Engineer: The target is the Colicin D immunity protein domain-containing protein from Streptobacillus: MELLKEMYENTYEYPKYCTDYVKRELIRLIEFFESGETRKSYIEEYIEEMIFELNDIQEIFWNGESDIDDFASKCIVNEITKIITKYRDDIDVDKVLINRKW

The starting nanobody is: QVQLVESGGGLVQAGGTLKLSCAASGSIFSILILAWYRQAPGKQRELVASITVGGRANYADSVKGRFTISKDNAENTLYLRMNSLKPEDTAVYYCKAILLRGPEILKYWGQGTQVTVSS

Analyst: All structures and binding outcomes here are computed predictions, not measurements.

Engineer: Numbering each chain sequentially, the first candidate changes T to H at position 52, in the binder's CDR2. The threonine rests against the target's W62 and N63. What happens?

Analyst: Computed binding goes down sharply, and the binder has no reliable placement. A histidine ring may be too large for the space the threonine occupies. The starting design remains the template, the best so far.

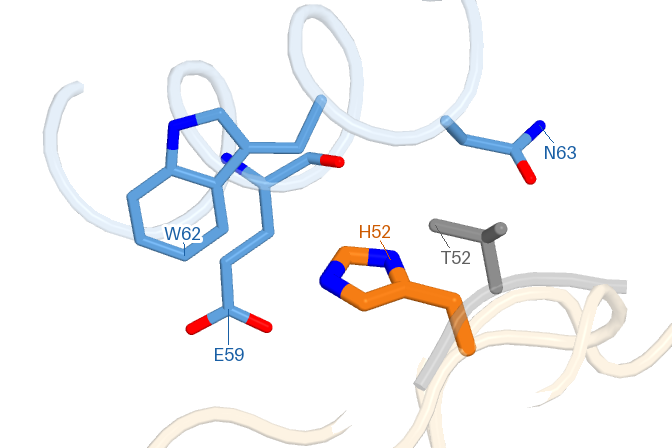
T to H at position 52 near target E59, W62 and N63, with the old side chain gray, the new one orange and target residues blue. In every panel, a dashed line is a polar contact in that particular model; the text counts only contacts that most of the models share.

Engineer: What about T to F at position 52, with K to Y at position 96 and K to N at position 107 in CDR3? Both lysines form salt bridges, K96 with target D56 and E59, and K107 with target E53 and D56.

Analyst: The calculation strongly disfavors it, and finds no dependable pose. Lost charge pairing and another ring at position 52 are both plausible causes, but they cannot be separated here.

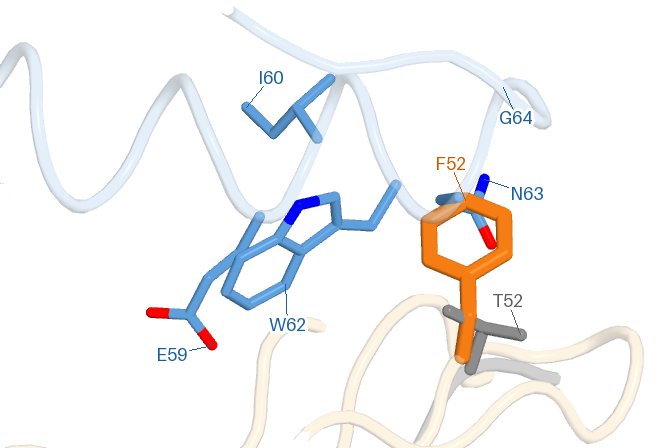
T to F at position 52, overlaid on the template's pose, with target E59, I60, W62, N63 and G64.

Engineer: Next come S to F at position 50 and I to T at position 98. The CDR2 serine only grazes target E59 and W62, while the CDR3 isoleucine lies against E59.

Analyst: The modelled interaction gets weaker. F50 meets target W62, and T98 adds a hydrogen bond to E59, but the binder's Y37 loses its own bond to E59, and its T52 and N58 lose packing. The new contacts seem to come at their neighbours' expense.

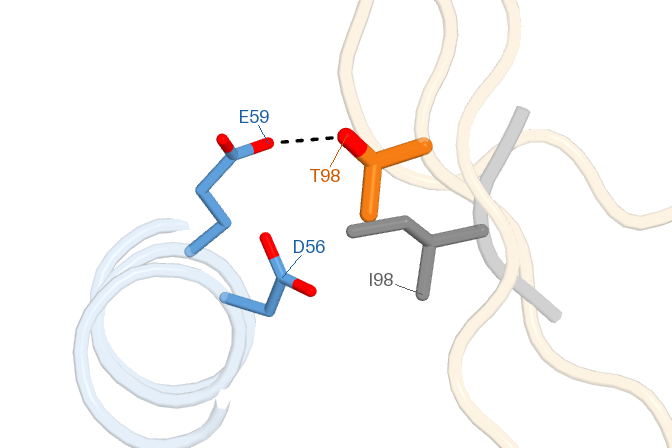
I to T at position 98, beside target D56 and E59.

Engineer: And N to D at position 58 with I to L at position 105? The CDR2 asparagine touches target W62, and the CDR3 isoleucine sits among target Y21, I57 and I60.

Analyst: That pair is far inferior by the score, with no convincing complex. An added negative charge may suit this acidic target poorly, or leucine's different branching may spoil the fit.

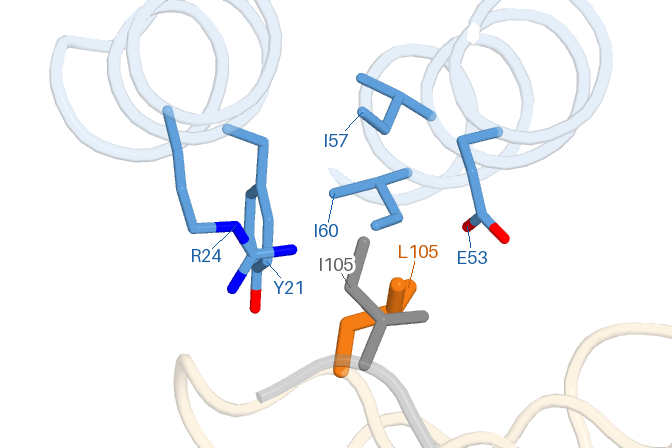
I to L at position 105, with target Y21, R24, E53, I57 and I60.

Engineer: Suppose the only mutation is K to L at position 107, replacing the lysine paired with target E53 and D56.

Analyst: It is predicted to weaken binding greatly, and the pose becomes uncertain. Leucine offers a hydrocarbon chain but no charge, which suggests that these salt bridges help anchor the binder.

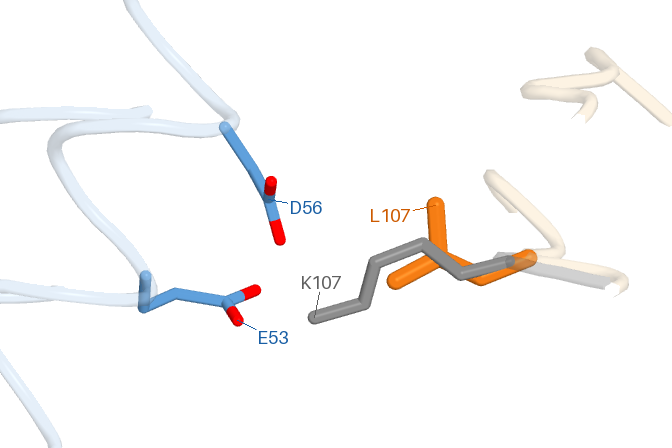
K to L at position 107, overlaid on the template's pose, with target E53 and D56.

Engineer: Another candidate combines L to D at position 32, L to R at position 100 and P to R at position 103. In CDR1, L32 contacts target N63. In CDR3, L100 covers target Y21 and I60, and P103 leans on R24.

Analyst: Computed binding falls a long way, leaving no trustworthy pose to inspect. Three nonpolar residues become charged at once, and one arginine would lie near the target's positive R24, so several penalties are possible.

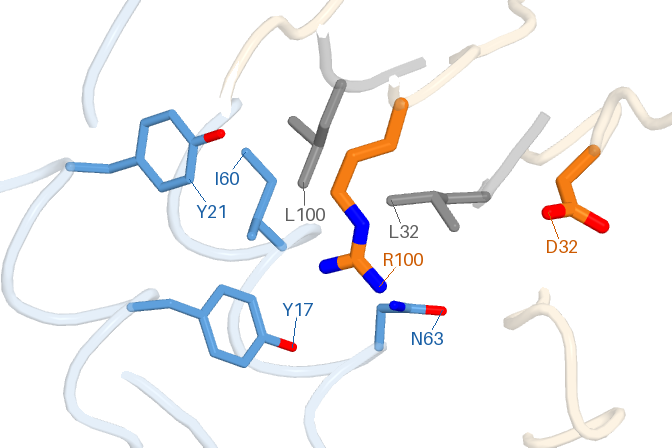
L to R at position 100 and L to D at position 32, overlaid on the template's pose, with target Y17, Y21, I60 and N63.

Engineer: What if that leucine beside target N63 changes alone, L to N at position 32?

Analyst: This is predicted to strengthen binding, and the candidate becomes the template. N32 only brushes N63, so the contacts do not explain the gain. A polar side chain may simply be more comfortable at the edge of the interface.

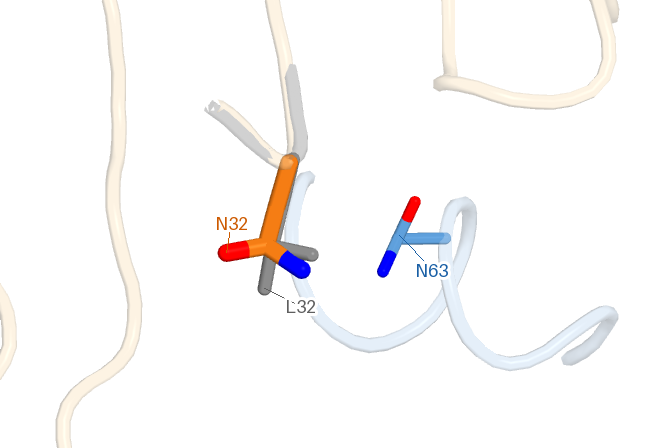
L to N at position 32, next to target N63.

Engineer: From there, take N to L at position 32, T to G at position 52 and P to D at position 103. In this template N32 skims target N63, T52 packs against it, and P103 meets target R24.

Analyst: The modelled interaction gets much weaker, so the template keeps N32. L32 regains its packing on N63, G52 hardly reaches that residue, and D103 has a backbone hydrogen bond with R24. Undoing the earlier gain probably contributes, as may removing the threonine side chain.

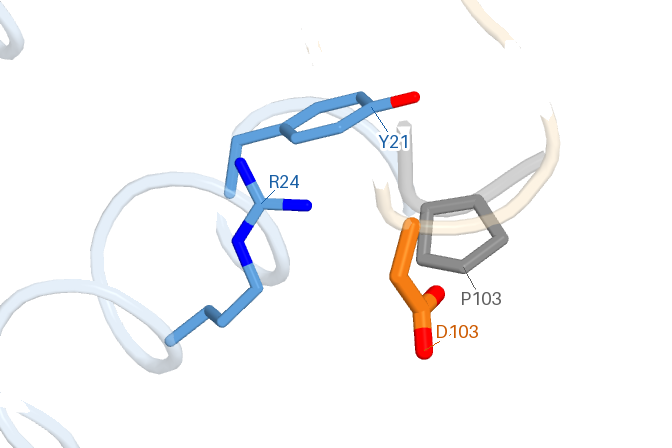
P to D at position 103, with target Y21 and R24.

Engineer: How about V to K at position 53 and E to L at position 104? The CDR2 valine has only a glancing contact with target N63, as does the CDR3 glutamate with target Y21.

Analyst: The calculation favors the pair, and both enter the template. K53 makes a backbone hydrogen bond with N63, while L104 still scarcely meets Y21. Both mutations make the binder more positive, which may suit the acidic site, though neither can take the credit alone.

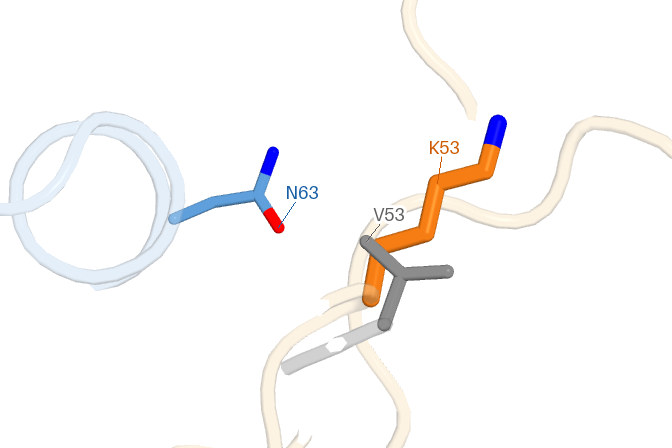
V to K at position 53, beside target N63.

Engineer: Now consider N to G at position 32, K to I at position 53 and L to D at position 100. The first two border target N63, and the leucine lies across target Y21 and I60.

Analyst: Computed binding goes down. G32 has no lasting contact, while I53 keeps the backbone bond and packs against N63. D100 hydrogen-bonds to Y21 but leaves I60, and the binder's G102 loses its backbone bond to Y21. A charge on this nonpolar patch may unsettle CDR3.

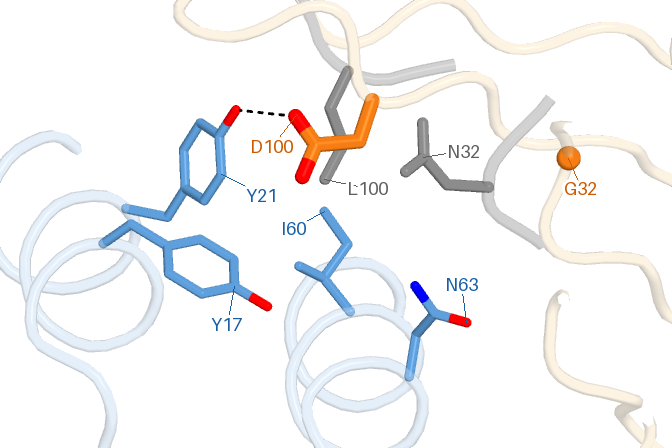
L to D at position 100 and N to G at position 32, with target Y17, Y21, I60 and N63.

Engineer: What comes of L to F at position 100, P to L at position 103 and I to L at position 105? Between them, the old residues cover target Y21, R24, I57 and I60.

Analyst: By the score, it is much inferior to the template. L103 reaches target D20, Y21 and R24, but F100 trades Y21 for N63, L105 lets go of I57, and the binder's K53 loses its backbone bond. All three remain nonpolar, so shape probably matters as well as hydrophobicity.

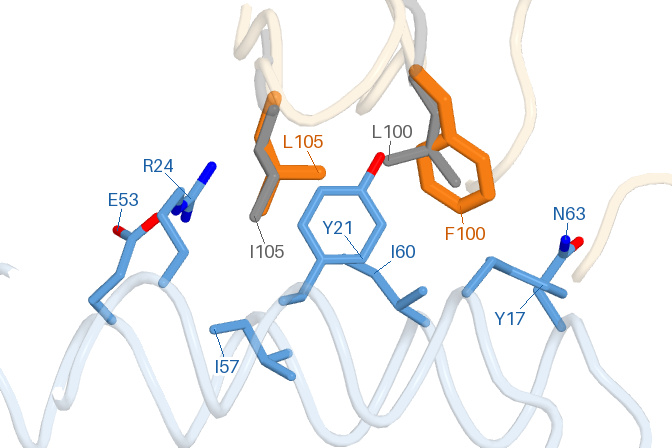
I to L at position 105 and L to F at position 100, with target Y17, Y21, R24, E53, I57, I60 and N63.

Engineer: Then there is I to V at position 33, N to H at position 58 and I to W at position 105. I33 in CDR1 touches target E59, I60 and N63, N58 touches W62, and I105 touches Y21, I57 and I60.

Analyst: Computed binding goes up, and all three are carried forward. W105 keeps the isoleucine's partners and extends to target E53 and D56. H58 stays on W62. V33 gives up I60, which the binder's I98 now contacts, and its S50 settles against E59. The broad indole plausibly covers the helical surface better, although its share of the gain is not isolated.

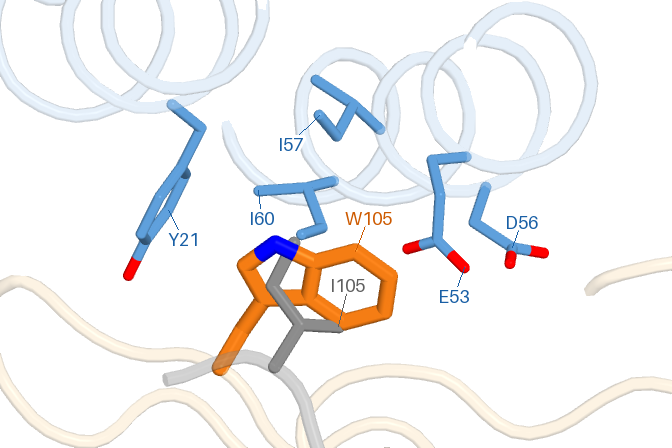
I to W at position 105, with target Y21, E53, D56, I57 and I60.

Engineer: With that histidine resting on target W62, what does H to F at position 58 do?

Analyst: It is heavily disfavored by the calculation, and no credible pose emerges. Asparagine and histidine both fit here, so the position may need a polar group, or may lack room for a six-membered ring.

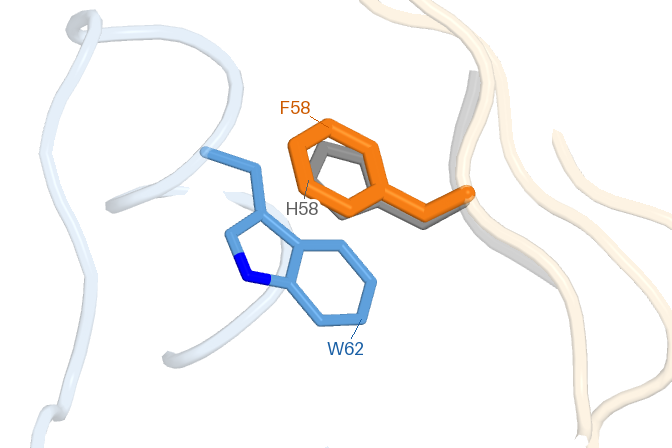
H to F at position 58, overlaid on the template's pose, with target W62.

Engineer: Take I to N at position 98 and W to V at position 105. The isoleucine sits on target E59 and I60, and the tryptophan spans Y21, E53, D56, I57 and I60.

Analyst: Together they are predicted to weaken binding severely. N98 hydrogen-bonds to E59 but loses its packing, and V105 reaches only Y21 and I60. The binder's S50 and L104 also lose hydrogen bonds. One new polar contact seems unable to repay so much lost surface.

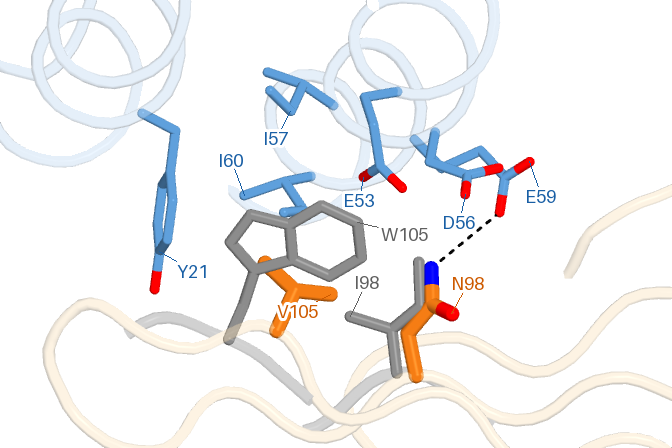
W to V at position 105 and I to N at position 98, with target Y21, E53, D56, I57, E59 and I60.

Engineer: And I to G at position 98 by itself, at that same spot over target E59 and I60?

Analyst: The modelled interaction becomes far weaker. Glycine makes no persistent contact, and the binder's V33, S50 and K53 each lose an interaction too. That suggests the isoleucine both fills space and steadies the surrounding interface.

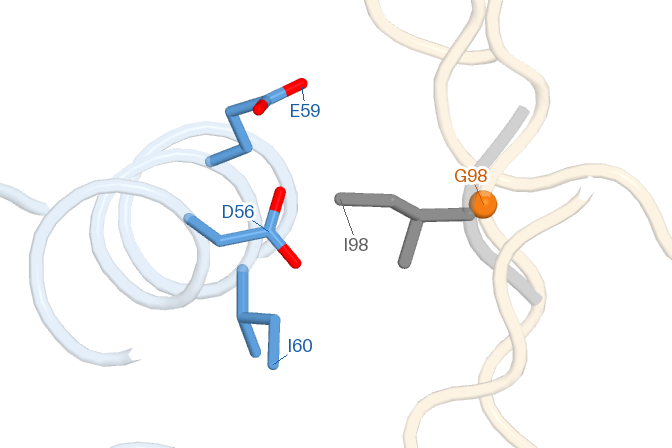
I to G at position 98, with target D56, E59 and I60.

Engineer: What about T to D at position 52 with L to R at position 104? The threonine lies against target W62 and N63, and the leucine now has a backbone hydrogen bond with target Y21.

Analyst: Computed binding drops steeply, and the binder cannot be placed with confidence. Every replacement of T52 has come with a large predicted loss, hinting that threonine's size and shape matter, but the arginine could also be responsible.

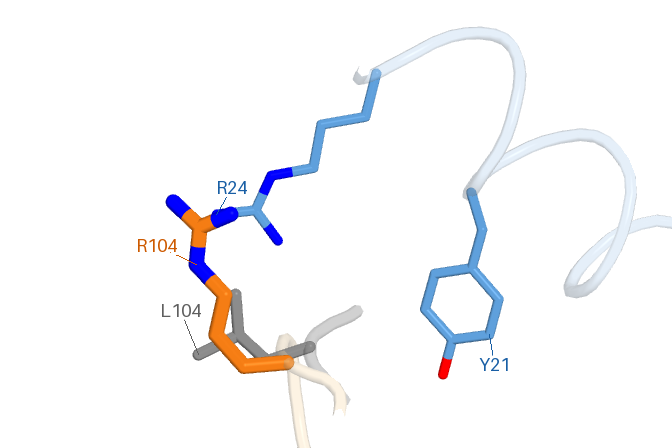
L to R at position 104, overlaid on the template's pose, with target Y21 and R24.

Engineer: How does S to N at position 50 fare? In the template, the serine hydrogen-bonds to target E59 and nestles against both E59 and W62.

Analyst: It is inferior by the score. N50 retains the hydrogen bond and the W62 contact but no longer packs against E59. Along with the earlier phenylalanine candidate, this points to a space best suited to a small residue.

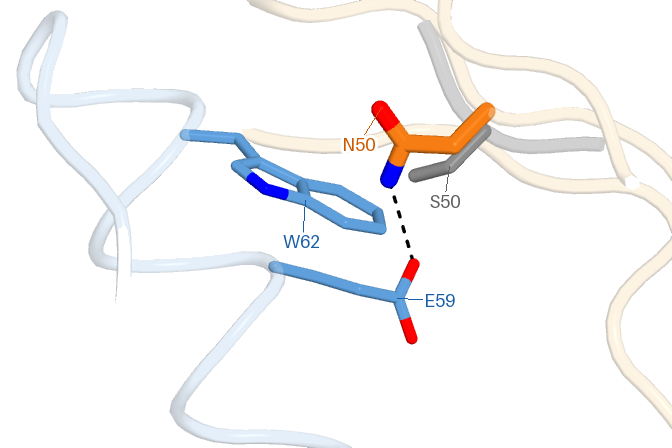
S to N at position 50, with target E59 and W62.

Engineer: Consider R to K at position 56, L to N at position 100 and P to Y at position 103. The CDR2 arginine just grazes target E65, the leucine covers Y21 and I60, and the proline has a backbone hydrogen bond with R24.

Analyst: The calculation disfavors this by a wide margin. K56 has no stable contact, N100 keeps Y21 but loses I60, and Y103 preserves the backbone bond. The binder's S50 also loses packing on E59. Uncovering I60 is one plausible cost among these changes.

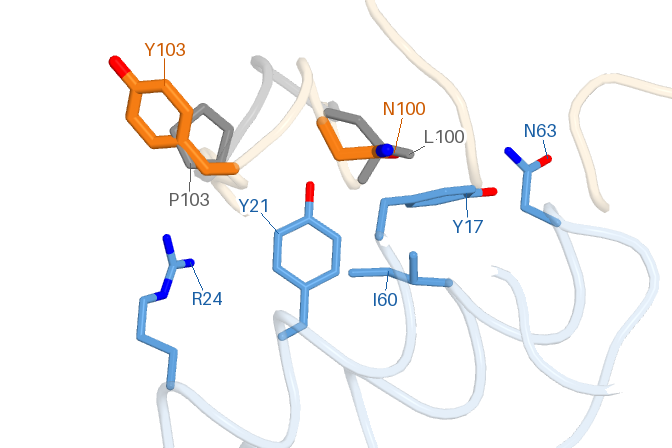
L to N at position 100 and P to Y at position 103, with target Y17, Y21, R24, I60 and N63.

Engineer: Which design is best overall?

Analyst: The template carrying N32, V33, K53, H58, L104 and W105. It is predicted to bind far better than the start, and its interface is modelled with confidence. Its sequence is: QVQLVESGGGLVQAGGTLKLSCAASGSIFSINVLAWYRQAPGKQRELVASITKGGRAHYADSVKGRFTISKDNAENTLYLRMNSLKPEDTAVYYCKAILLRGPLWLKYWGQGTQVTVSS

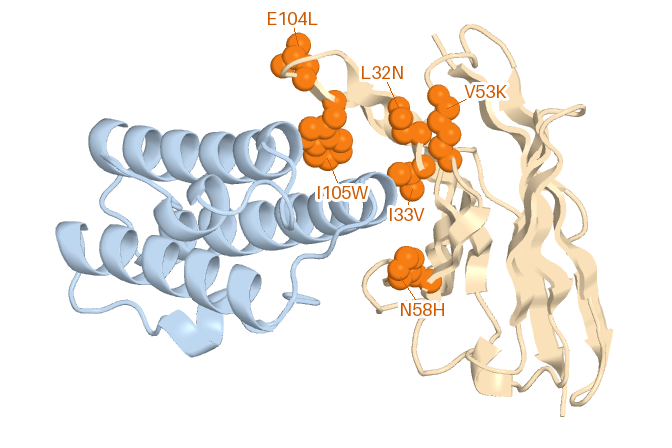
The whole final complex, with the target pale blue, the binder pale orange and side chains that differ from the start as orange spheres.

Engineer: So what does this target want from a binder?

Analyst: The predictions favor positive and polar partners for the target's acidic E53, D56 and E59: salt bridges from binder K96 and K107, and hydrogen bonds from Y37 and a small S50. Over target Y21, I57 and I60, they favor well-fitted nonpolar side chains, namely binder I98, L100 and a broad W105, with backbone hydrogen bonds tying positions 102 to 104 to target Y21 and R24. Around target W62 and N63, the preferred binder has V33, L47, a compact T52 and a polar H58, with asparagine preferred to leucine at position 32.

Single mutations argue against making position 107 nonpolar, emptying 98, enlarging 50 or 52, or placing phenylalanine at 58. Combined mutations suggest, less firmly, avoiding polar residues at 98 and 100 and added acidic groups at the interface. Where a candidate trades nonpolar packing for a new side-chain hydrogen bond, the predictions favor keeping the packing.